# Antibody recognition of a nematode PDZ domain

The surface covered by this antibody Fv was a patch of β-strand flanked by helices and loops, where charged side chains lay among aromatic and aliphatic ones. It belonged to a PDZ domain-containing protein from Dorylaimia. Every structure and outcome described here was predicted by a model, and none came from experiment.

Target sequence: MSTTETVTVRMSRSDPSTIWGFRLHGGKEFSTPLVISKVTERSLSERAGLKEGDQVVSISGRSAASMFHKEAQEAIFACGDNVELVVQRY

Starting antibody: VH: DVQLQESGPGLVKPSQSLSLTCTVTGYSSKISYDINWIRQFPGNKLEWMGYIDAFGITDYNPSLKSRISITRDTSKNQFFLQLNSVTTEDTATYYCAIIYREDNYWGQGTLVTVSA VL: DIVLTQSPTIMSVSPGEKVTLTCSASSSKVGSYMYWYQQKPGSSPKVWIYSTSNLASGVPARFSGSGSGTSYSLTISSMEAEDAASYFCLQETISSLTFGGGTKLELK

Structure prediction before any mutation:
């Protein structure tokens, strides 16, 4: 049984129209953990070390443990051009 | 109130591309939504085609994946559907829609006929 | 892939009768989310039920929704003329949506 690793991923962008390059999956309304389900090749997310399957634990200091999917989206947008994700990776 | 409106040509020839625009208005205090494209065939069957999510990432119905592209221009609140290599079987009414719990907003739909 | 089956394709019901429309999924998915839509000719679909059992705003109290796993229902406790329409179920999963084939509900 492998152990989990806690990873902090920090990303910044200079243009709000630049996508981060990740997709969130799951959340409270789906009764599943909030996870990164897609990381776009050559994106800010890939370069920052985010990986598919990462379970989101916090979004810029805000706990994601019981967020609805839409709440997590809102939290990302509220970060503006500087996002910090704390994730658990298996 | 959020409103969606589809626009584009109503007649497309086989083997060409179908291109539609969804214009979204009225979302001043609303959360950014995923924008879905859905079509309804003669005979009333509904098919989800795909969406572009709030982060700009797309997912497509596997049956269309090789022919479909969904894009956006967030500065104009416009969302675009392109379906390549159409046949008469692509004749349908095309909708753009927001589908999130009770927040359900559909355009009026636009009929696209694929005919020689 | 999940297939949603709605049978029969057409259902005729007398005024005042109880109506049960069904939607069967080919498999269940954890975290999936069920909607029901009502559609009348010339109009786009309108959400009728979300989250399996929640009535959308303005939907009459005679409607209810239920289900879990692979079996879901929309029930009308007493059929009224205005309820004649086509009804579609929709399952939302993480990265996709799937529509049922629909049931046309007619007043006998």
């Amino acid at each position: 049984m492998s152990t989990t690793e806690t990873v902090t991923v920090r990303m910044s962008r200079s243009d709000p129209s630049t996508i981060w390059g990740f997709r969130l999956h799951g959340g409270k309304e789906f009764s599943t953990p909030l996870v990164i389900s897609k990381v776009t090749e050559r994106s800010l997310s890939e370069r920052a070390g985010l990986k598919e399957g990462d379970q989101v634990v916090s979004i810029s200091g805000r706990s994601a443990a019981s967020m609805f999917h839409k709440e997590a989206q809102e939290a990302i947008f509220a970060c503006g051009d500087n996002v910090e994700l704390v994730v658990q990776r298996y | 109130d959020v409103q969606l409106q589809e626009s584009g040509p109503g007649l497309v020839k086989p083997s060409q591309s179908l291109s539609l625009t969804c214009t979204v208005t009225g979302y001043s205090s609303k959360i950014s939504y995923d924008i879905n494209w859905i079509r309804q065939f003669p005979g009333n069957k509904l098919e989800w085609m795909g969406y572009i999510d709030a982060f700009g990432i797309t997912d497509y119905n596997p049956s269309l994946k090789s022919r479909i592209s969904i894009t956006r221009d967030t500065s104009k609140n416009q969302f675009f559907l392109q379906l390549n290599s159409v046949t008469t079987e692509d004749t349908a009414t095309y909708y753009c829609a927001i589908i999130y719990r009770e927040d359900n907003y559909w355009g009026q739909g636009t009929l696209v006929t694929v005919s020689a | 892939d999940i297939v949603l089956t709605q049978s029969p394709t057409i259902m005729s019901v007398s005024p005042g009768e109880k109506v049960t429309l069904t939607c069967s999924a080919s498999s269940s998915k954890v975290g999936s989310y069920m909607y029901w839509y009502q559609q009348k000719p010339g109009s786009s679909p309108k959400v009728w039920i979300y989250s399996t059992s929640n009535l959308a705003s303005g939907v009459p109290a005679r409607f209810s929704g239920s289900g879990s796993g692979t079996s879901y229902s929309l029930t009308i406790s007493s059929m009224e003329a205005e309820d004649a329409a086509s009804y579609f179920c929709l399952q939302e999963t993480i990265s996709s949506l799937t529509f049922g084939g629909g049931t046309k509900l007619e007043l006998k």

Antibody residues carry H: or L: for the heavy or light chain, and target residues have no prefix. Numbering runs sequentially along each chain rather than following an antibody scheme.

At the outset, the second heavy-chain loop, CDR-H2, lay across strand residues F22, R23 and L24 and reached the helix bearing Q73, I76 and F77. CDR-H3 met K70, while the light chain touched H25 and F30. Each trial made one substitution in the incumbent, the best design up to that point.

## The heavy chain beside K70

The first trial made H:Y33K in CDR-H1, and in the prediction this mutant looked like a step backward. The tyrosine had only grazed K70, and the lysine found no stable partner, although H:R101 now leaned on F68. Placing a positive charge near K70 may have been unfavorable. The starting design remained the incumbent.

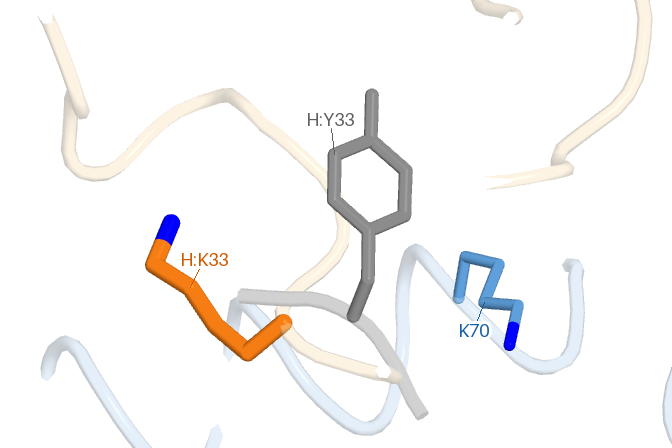
H:Y33K beside K70, with the old side chain in gray, the new one in orange and the target in blue. The close-ups each come from a single predicted structure, whose polar contacts are dashed; the text counts only contacts that most of the models share.

Against the incumbent, H:Y100W in CDR-H3 was predicted to leave the antibody a far poorer binder. The tyrosine had rested against K70, whereas with tryptophan the complex could not be modelled with confidence. The larger double ring may not have fitted, but there was no reliable structure to show this. Tyrosine stayed.

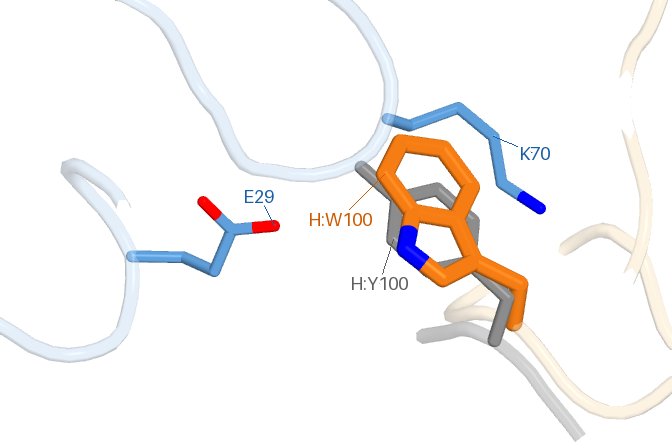
H:Y100W with target residues E29 and K70.

## The strands and the neighboring hydrophobic patch

As a result of L:I94F in CDR-L3, predicted affinity toward the target rose. Isoleucine had touched only H25; phenylalanine spread across H25, V35 and S37, and a backbone hydrogen bond joined the residue to R23. The heavy chain adjusted too: H:D34 gained a salt bridge to R23 and H:S32 a backbone hydrogen bond with Q73, while R23 lost its bridge to H:D59 and its backbone bond with H:I57. Either the local contacts or this wider rearrangement could have supplied the benefit. L:I94F was carried forward.

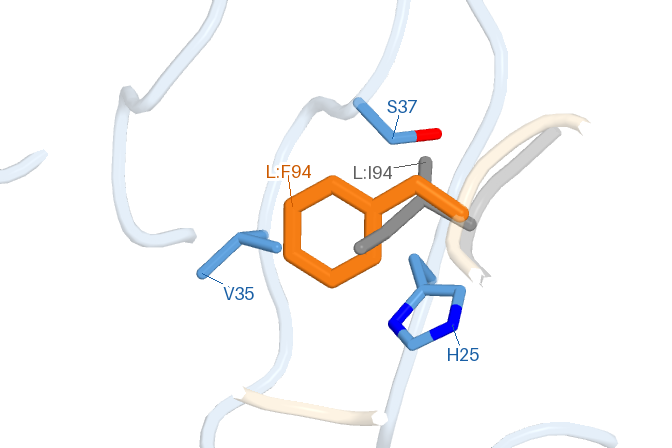
L:I94F with H25, V35 and S37, the old binder superimposed on the new pose.

The binder bearing H:D53T in CDR-H2 underperformed the incumbent by a wide margin in the prediction. Aspartate had formed a salt bridge with R23, and the threonine variant could not be placed reliably on the target. A neutral, branched side chain cannot form that ion pair, which plausibly contributed to the loss. The substitution was dropped.

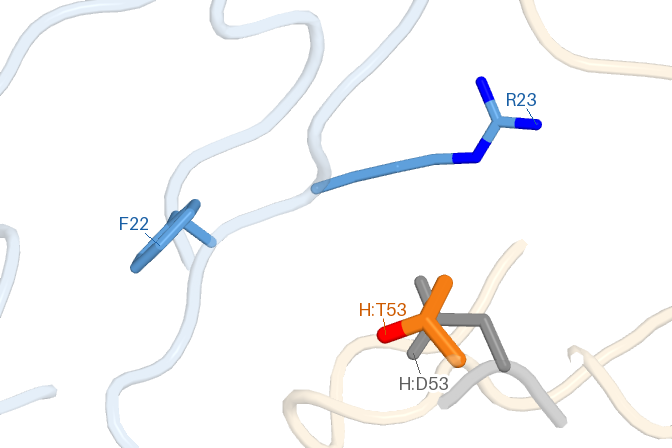
H:D53T with target residues F22 and R23.

Put simply, H:D34I in CDR-H1 was expected to make the antibody stick much less tightly. The aspartate's salt bridge to R23 disappeared, and isoleucine made no lasting contact. H:I31 and H:S32 also lost their hold on the helix at K70 and Q73. H:I57 and H:D59 recovered their bonds with R23 and H:D103 paired with K70, apparently without compensating. The aspartate, which was retained, may have helped seat the whole loop.

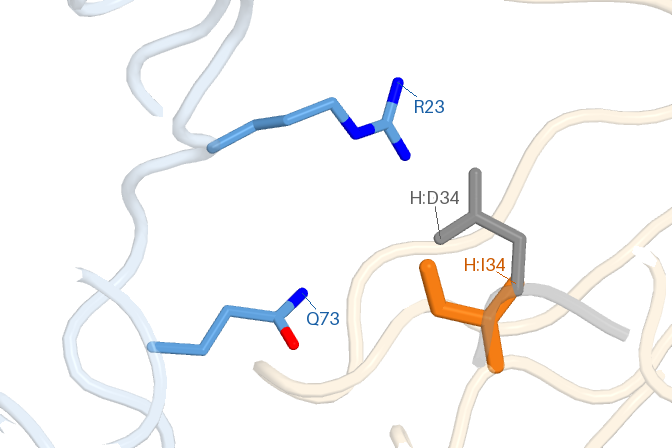
H:D34I with target residues R23 and Q73.

On the next prediction, H:F55M in CDR-H2 would have made binding far weaker. Phenylalanine had nestled among F22, L24, Q73, I76 and F77, between strand and helix; methionine yielded no trustworthy arrangement of the complex. Both side chains are hydrophobic, so the patch seemed to need something more specific, perhaps the breadth and rigidity of a ring. Phenylalanine was kept.

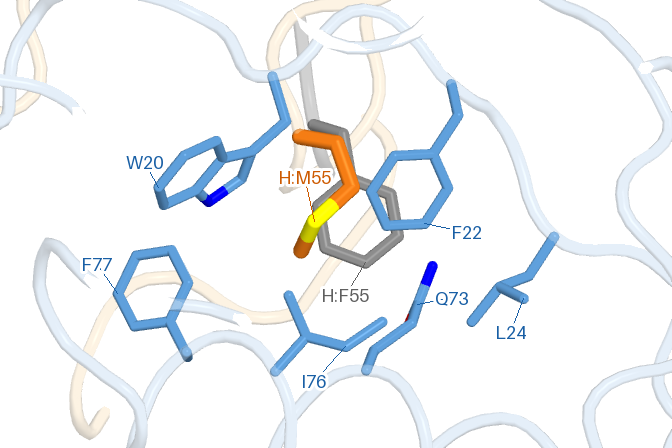
H:F55M among target residues W20, F22, L24, Q73, I76 and F77.

## From E29 and F30 back to the strands

The H:R101L mutant, altered in CDR-H3, looked like an improvement in predicted binding. Arginine had lain against E29 and F30 and donated a hydrogen bond to the E29 backbone. Leucine gave up that bond but kept both packing contacts. A plausible reading was that it covered the same surface without the cost of stripping water from a charged, flexible side chain. H:R101L joined L:I94F in the incumbent.

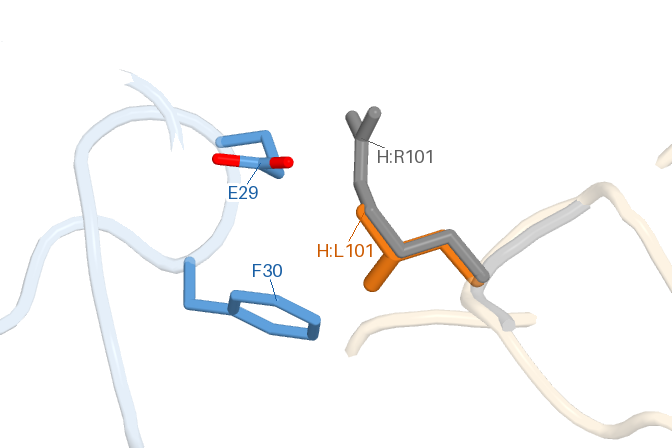
H:R101L with target residues E29 and F30.

Compared with this incumbent, H:D53E was predicted to give a much poorer binder. Glutamate preserved the salt bridge to R23 and also pressed against that arginine, while K70 gained a hydrogen bond from H:Y33 and a salt bridge from H:D103. These contacts did not explain the loss. Together with the threonine result, it suggested that both the charge and the short reach of aspartate mattered, and H:D53 stayed.

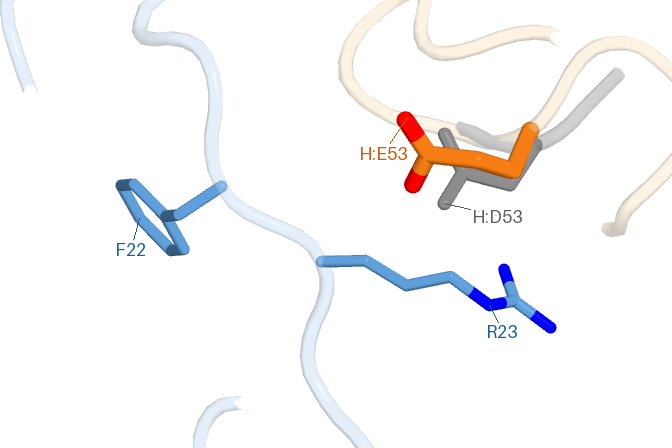
H:D53E with target residues F22 and R23.

With L:F94A, the antibody gained computed affinity. In the incumbent, phenylalanine still covered H25, V35 and S37 but no longer showed the backbone hydrogen bond with R23. Alanine restored that bond and, of the three packing partners, kept only H25. Elsewhere, L:S32 settled against F30 and bonded to its backbone, while H:D59 stopped packing against K38.

Both gains at L:94 thus coincided with the appearance of the backbone bond, suggesting that loop placement counted for more than side-chain bulk. Alanine replaced phenylalanine in the incumbent.

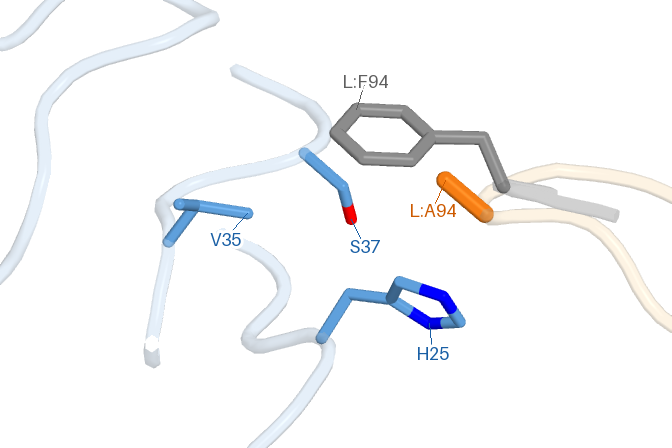
L:F94A with target residues H25, V35 and S37.

In the model, the binder bearing H:D34E performed much like the incumbent. Glutamate formed a salt bridge to R23 just as aspartate had. Although H:34 and H:53 faced the same arginine, only H:34 appeared able to absorb an extra methylene group. With no clear advantage, the substitution was not adopted.

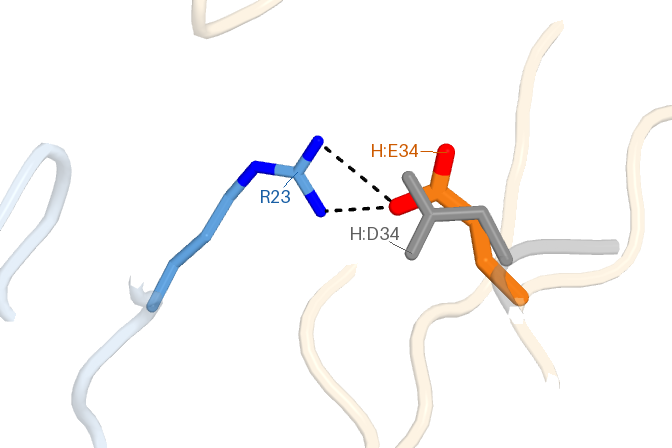
H:D34E with target residue R23.

## CDR-L1 between H25 and T32

In plain terms, L:Y33I was predicted to loosen the antibody's grip greatly. Tyrosine had contacted both H25 and F30 and hydrogen-bonded to T32; isoleucine reached only F30. The bond from L:S32 to F30, the H:D34 salt bridge and the contact of H:A54 with F77 were also lost, though H:I57 and H:D59 regained bonds with R23. The long, hydroxyl-tipped ring probably helped orient the entire Fv, and it was retained.

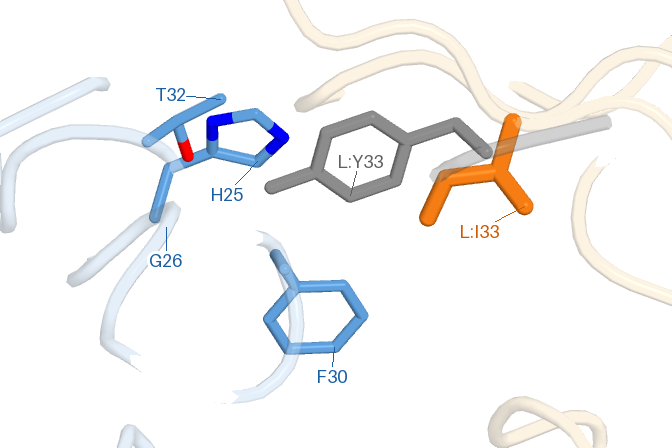
L:Y33I with target residues H25, G26, F30 and T32.

## The heavy chain around R23 and L24

By the model's estimate, H:F55Y would have weakened binding. Tyrosine touched L24, Q73, I76 and F77, the same residues as the incumbent's phenylalanine, so the contacts alone offered no explanation. Its hydroxyl may have been partly buried without finding a hydrogen-bond partner. Phenylalanine, aromatic unlike methionine and less polar than tyrosine, remained.

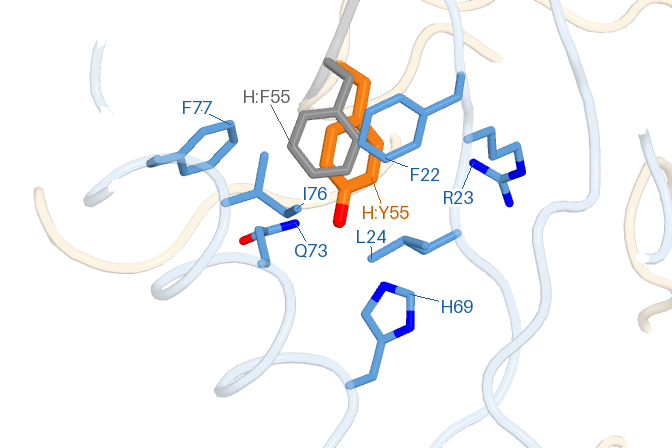
H:F55Y among target residues including L24, Q73, I76 and F77.

The H:D34Y mutant looked like a setback for modelled binding. Tyrosine exchanged the R23 salt bridge for a hydrogen bond to the L24 backbone. H:I57 and H:D59 again bonded with R23, while H:S32 lost its bond with Q73 and H:Y33 drew away from K70. The penalty was milder than isoleucine's had been against an earlier incumbent, but both results pointed to a preference for negative charge here. Aspartate was kept.

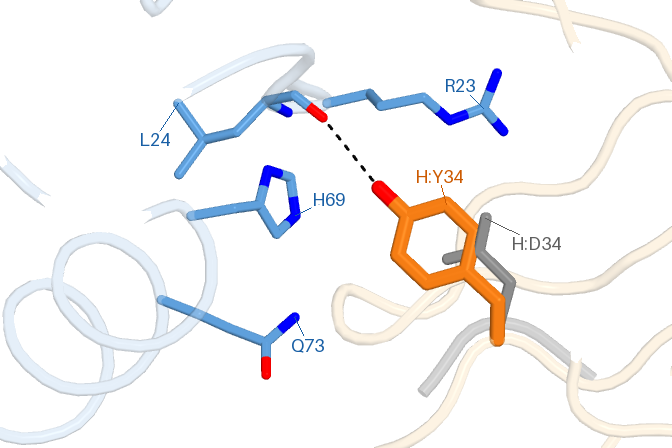
H:D34Y with target residues R23, L24, H69 and Q73.

Against the incumbent, H:Y51F in CDR-H2 was predicted to leave binding essentially unchanged. Removing the hydroxyl eliminated a hydrogen bond to R23, but the ring still lay against the arginine. That bond seemed to add little, perhaps because two carboxylates already engaged R23. The incumbent kept its tyrosine.

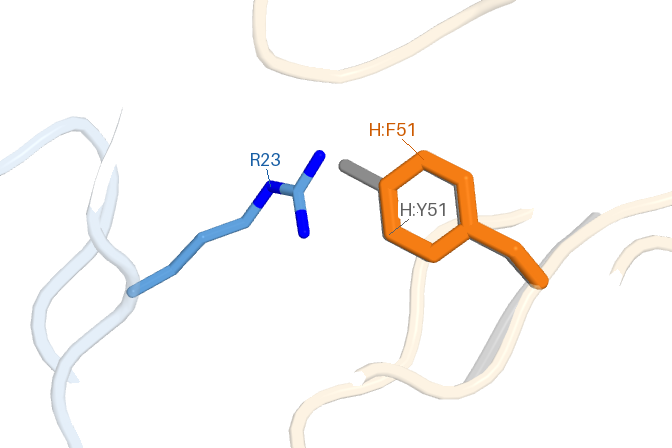
H:Y51F with target residue R23.

## Both chains at F30

As a result of L:S32K in CDR-L1, predicted affinity fell. Serine had sat against F30 and hydrogen-bonded to its backbone, whereas lysine did neither and touched the target's S31 instead. A short polar side chain probably allowed a close approach to the main chain that the long, charged one could not reproduce. Serine stayed.

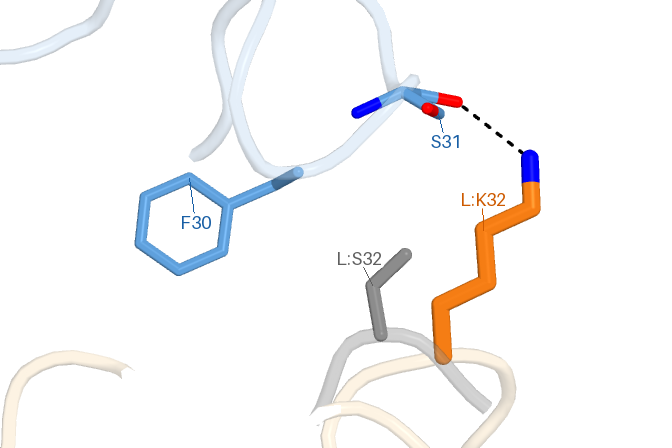
L:S32K with target residues F30 and S31.

The binder bearing H:Y100L fell short of the incumbent in computed binding. By this stage the tyrosine spanned E29, F30 and K70 and hydrogen-bonded to E29. Leucine held only F30, and H:Y33 also lost contact with K70. Since tryptophan had fared badly too, tyrosine appeared to offer a suitable combination of reach, width and a polar tip. The substitution was discarded.

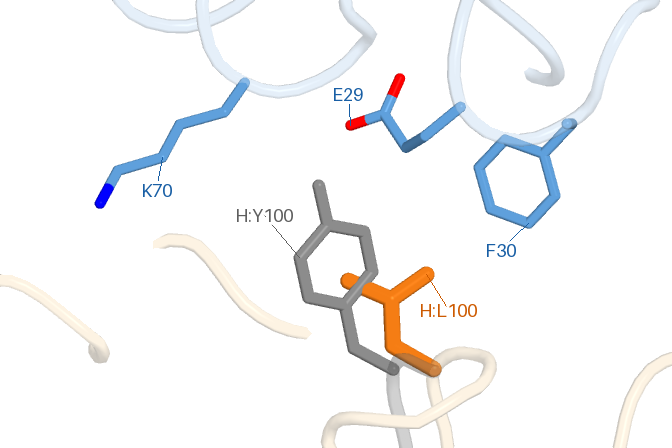
H:Y100L with target residues E29, F30 and K70.

## The interface as a whole

The best design overall carried H:R101L and L:I94A, the latter reached by way of phenylalanine. It was predicted to bind far better than the starting antibody, and its interface was modelled with confidence.

Final antibody: VH: DVQLQESGPGLVKPSQSLSLTCTVTGYSSKISYDINWIRQFPGNKLEWMGYIDAFGITDYNPSLKSRISITRDTSKNQFFLQLNSVTTEDTATYYCAIIYLEDNYWGQGTLVTVSA VL: DIVLTQSPTIMSVSPGEKVTLTCSASSSKVGSYMYWYQQKPGSSPKVWIYSTSNLASGVPARFSGSGSGTSYSLTISSMEAEDAASYFCLQETASSLTFGGGTKLELK

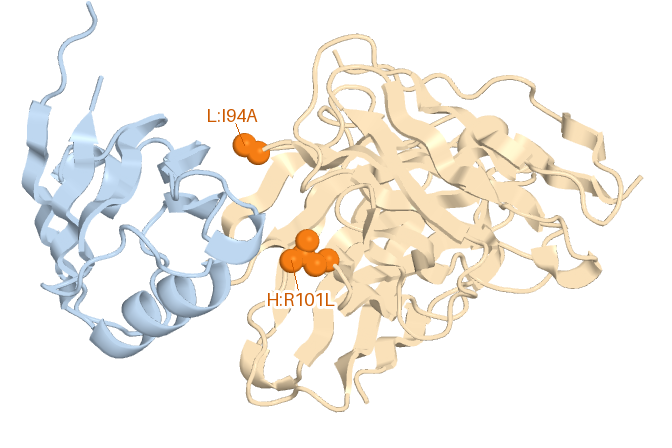
The whole final complex, with the target in pale blue, the binder in pale orange and the side chains that differ from the start as orange spheres.

The predictions favored a binder that met R23 with two acidic residues: aspartate at H:53, and aspartate or glutamate at H:34. Beside them, either tyrosine or phenylalanine served at H:51. Three further rings appeared to carry the interface: phenylalanine at H:55 in the patch around L24, I76 and F77, tyrosine at L:33 across H25, F30 and T32, and tyrosine at H:100 across E29, F30 and K70. Near F30, the model preferred leucine to arginine at H:101 and serine to lysine at L:32. At L:94 it favored alanine, with a backbone hydrogen bond to R23.

The predictions argued against neutralizing either acid, lengthening H:D53, or introducing lysine at H:33 or L:32. They also disfavored replacing any of the three key rings with a nonaromatic side chain, adding a hydroxyl to H:F55 or enlarging H:Y100. Additional contacts were no guarantee of better predicted binding, and this surface seemed to reward side chains matched to their sites in both length and polarity.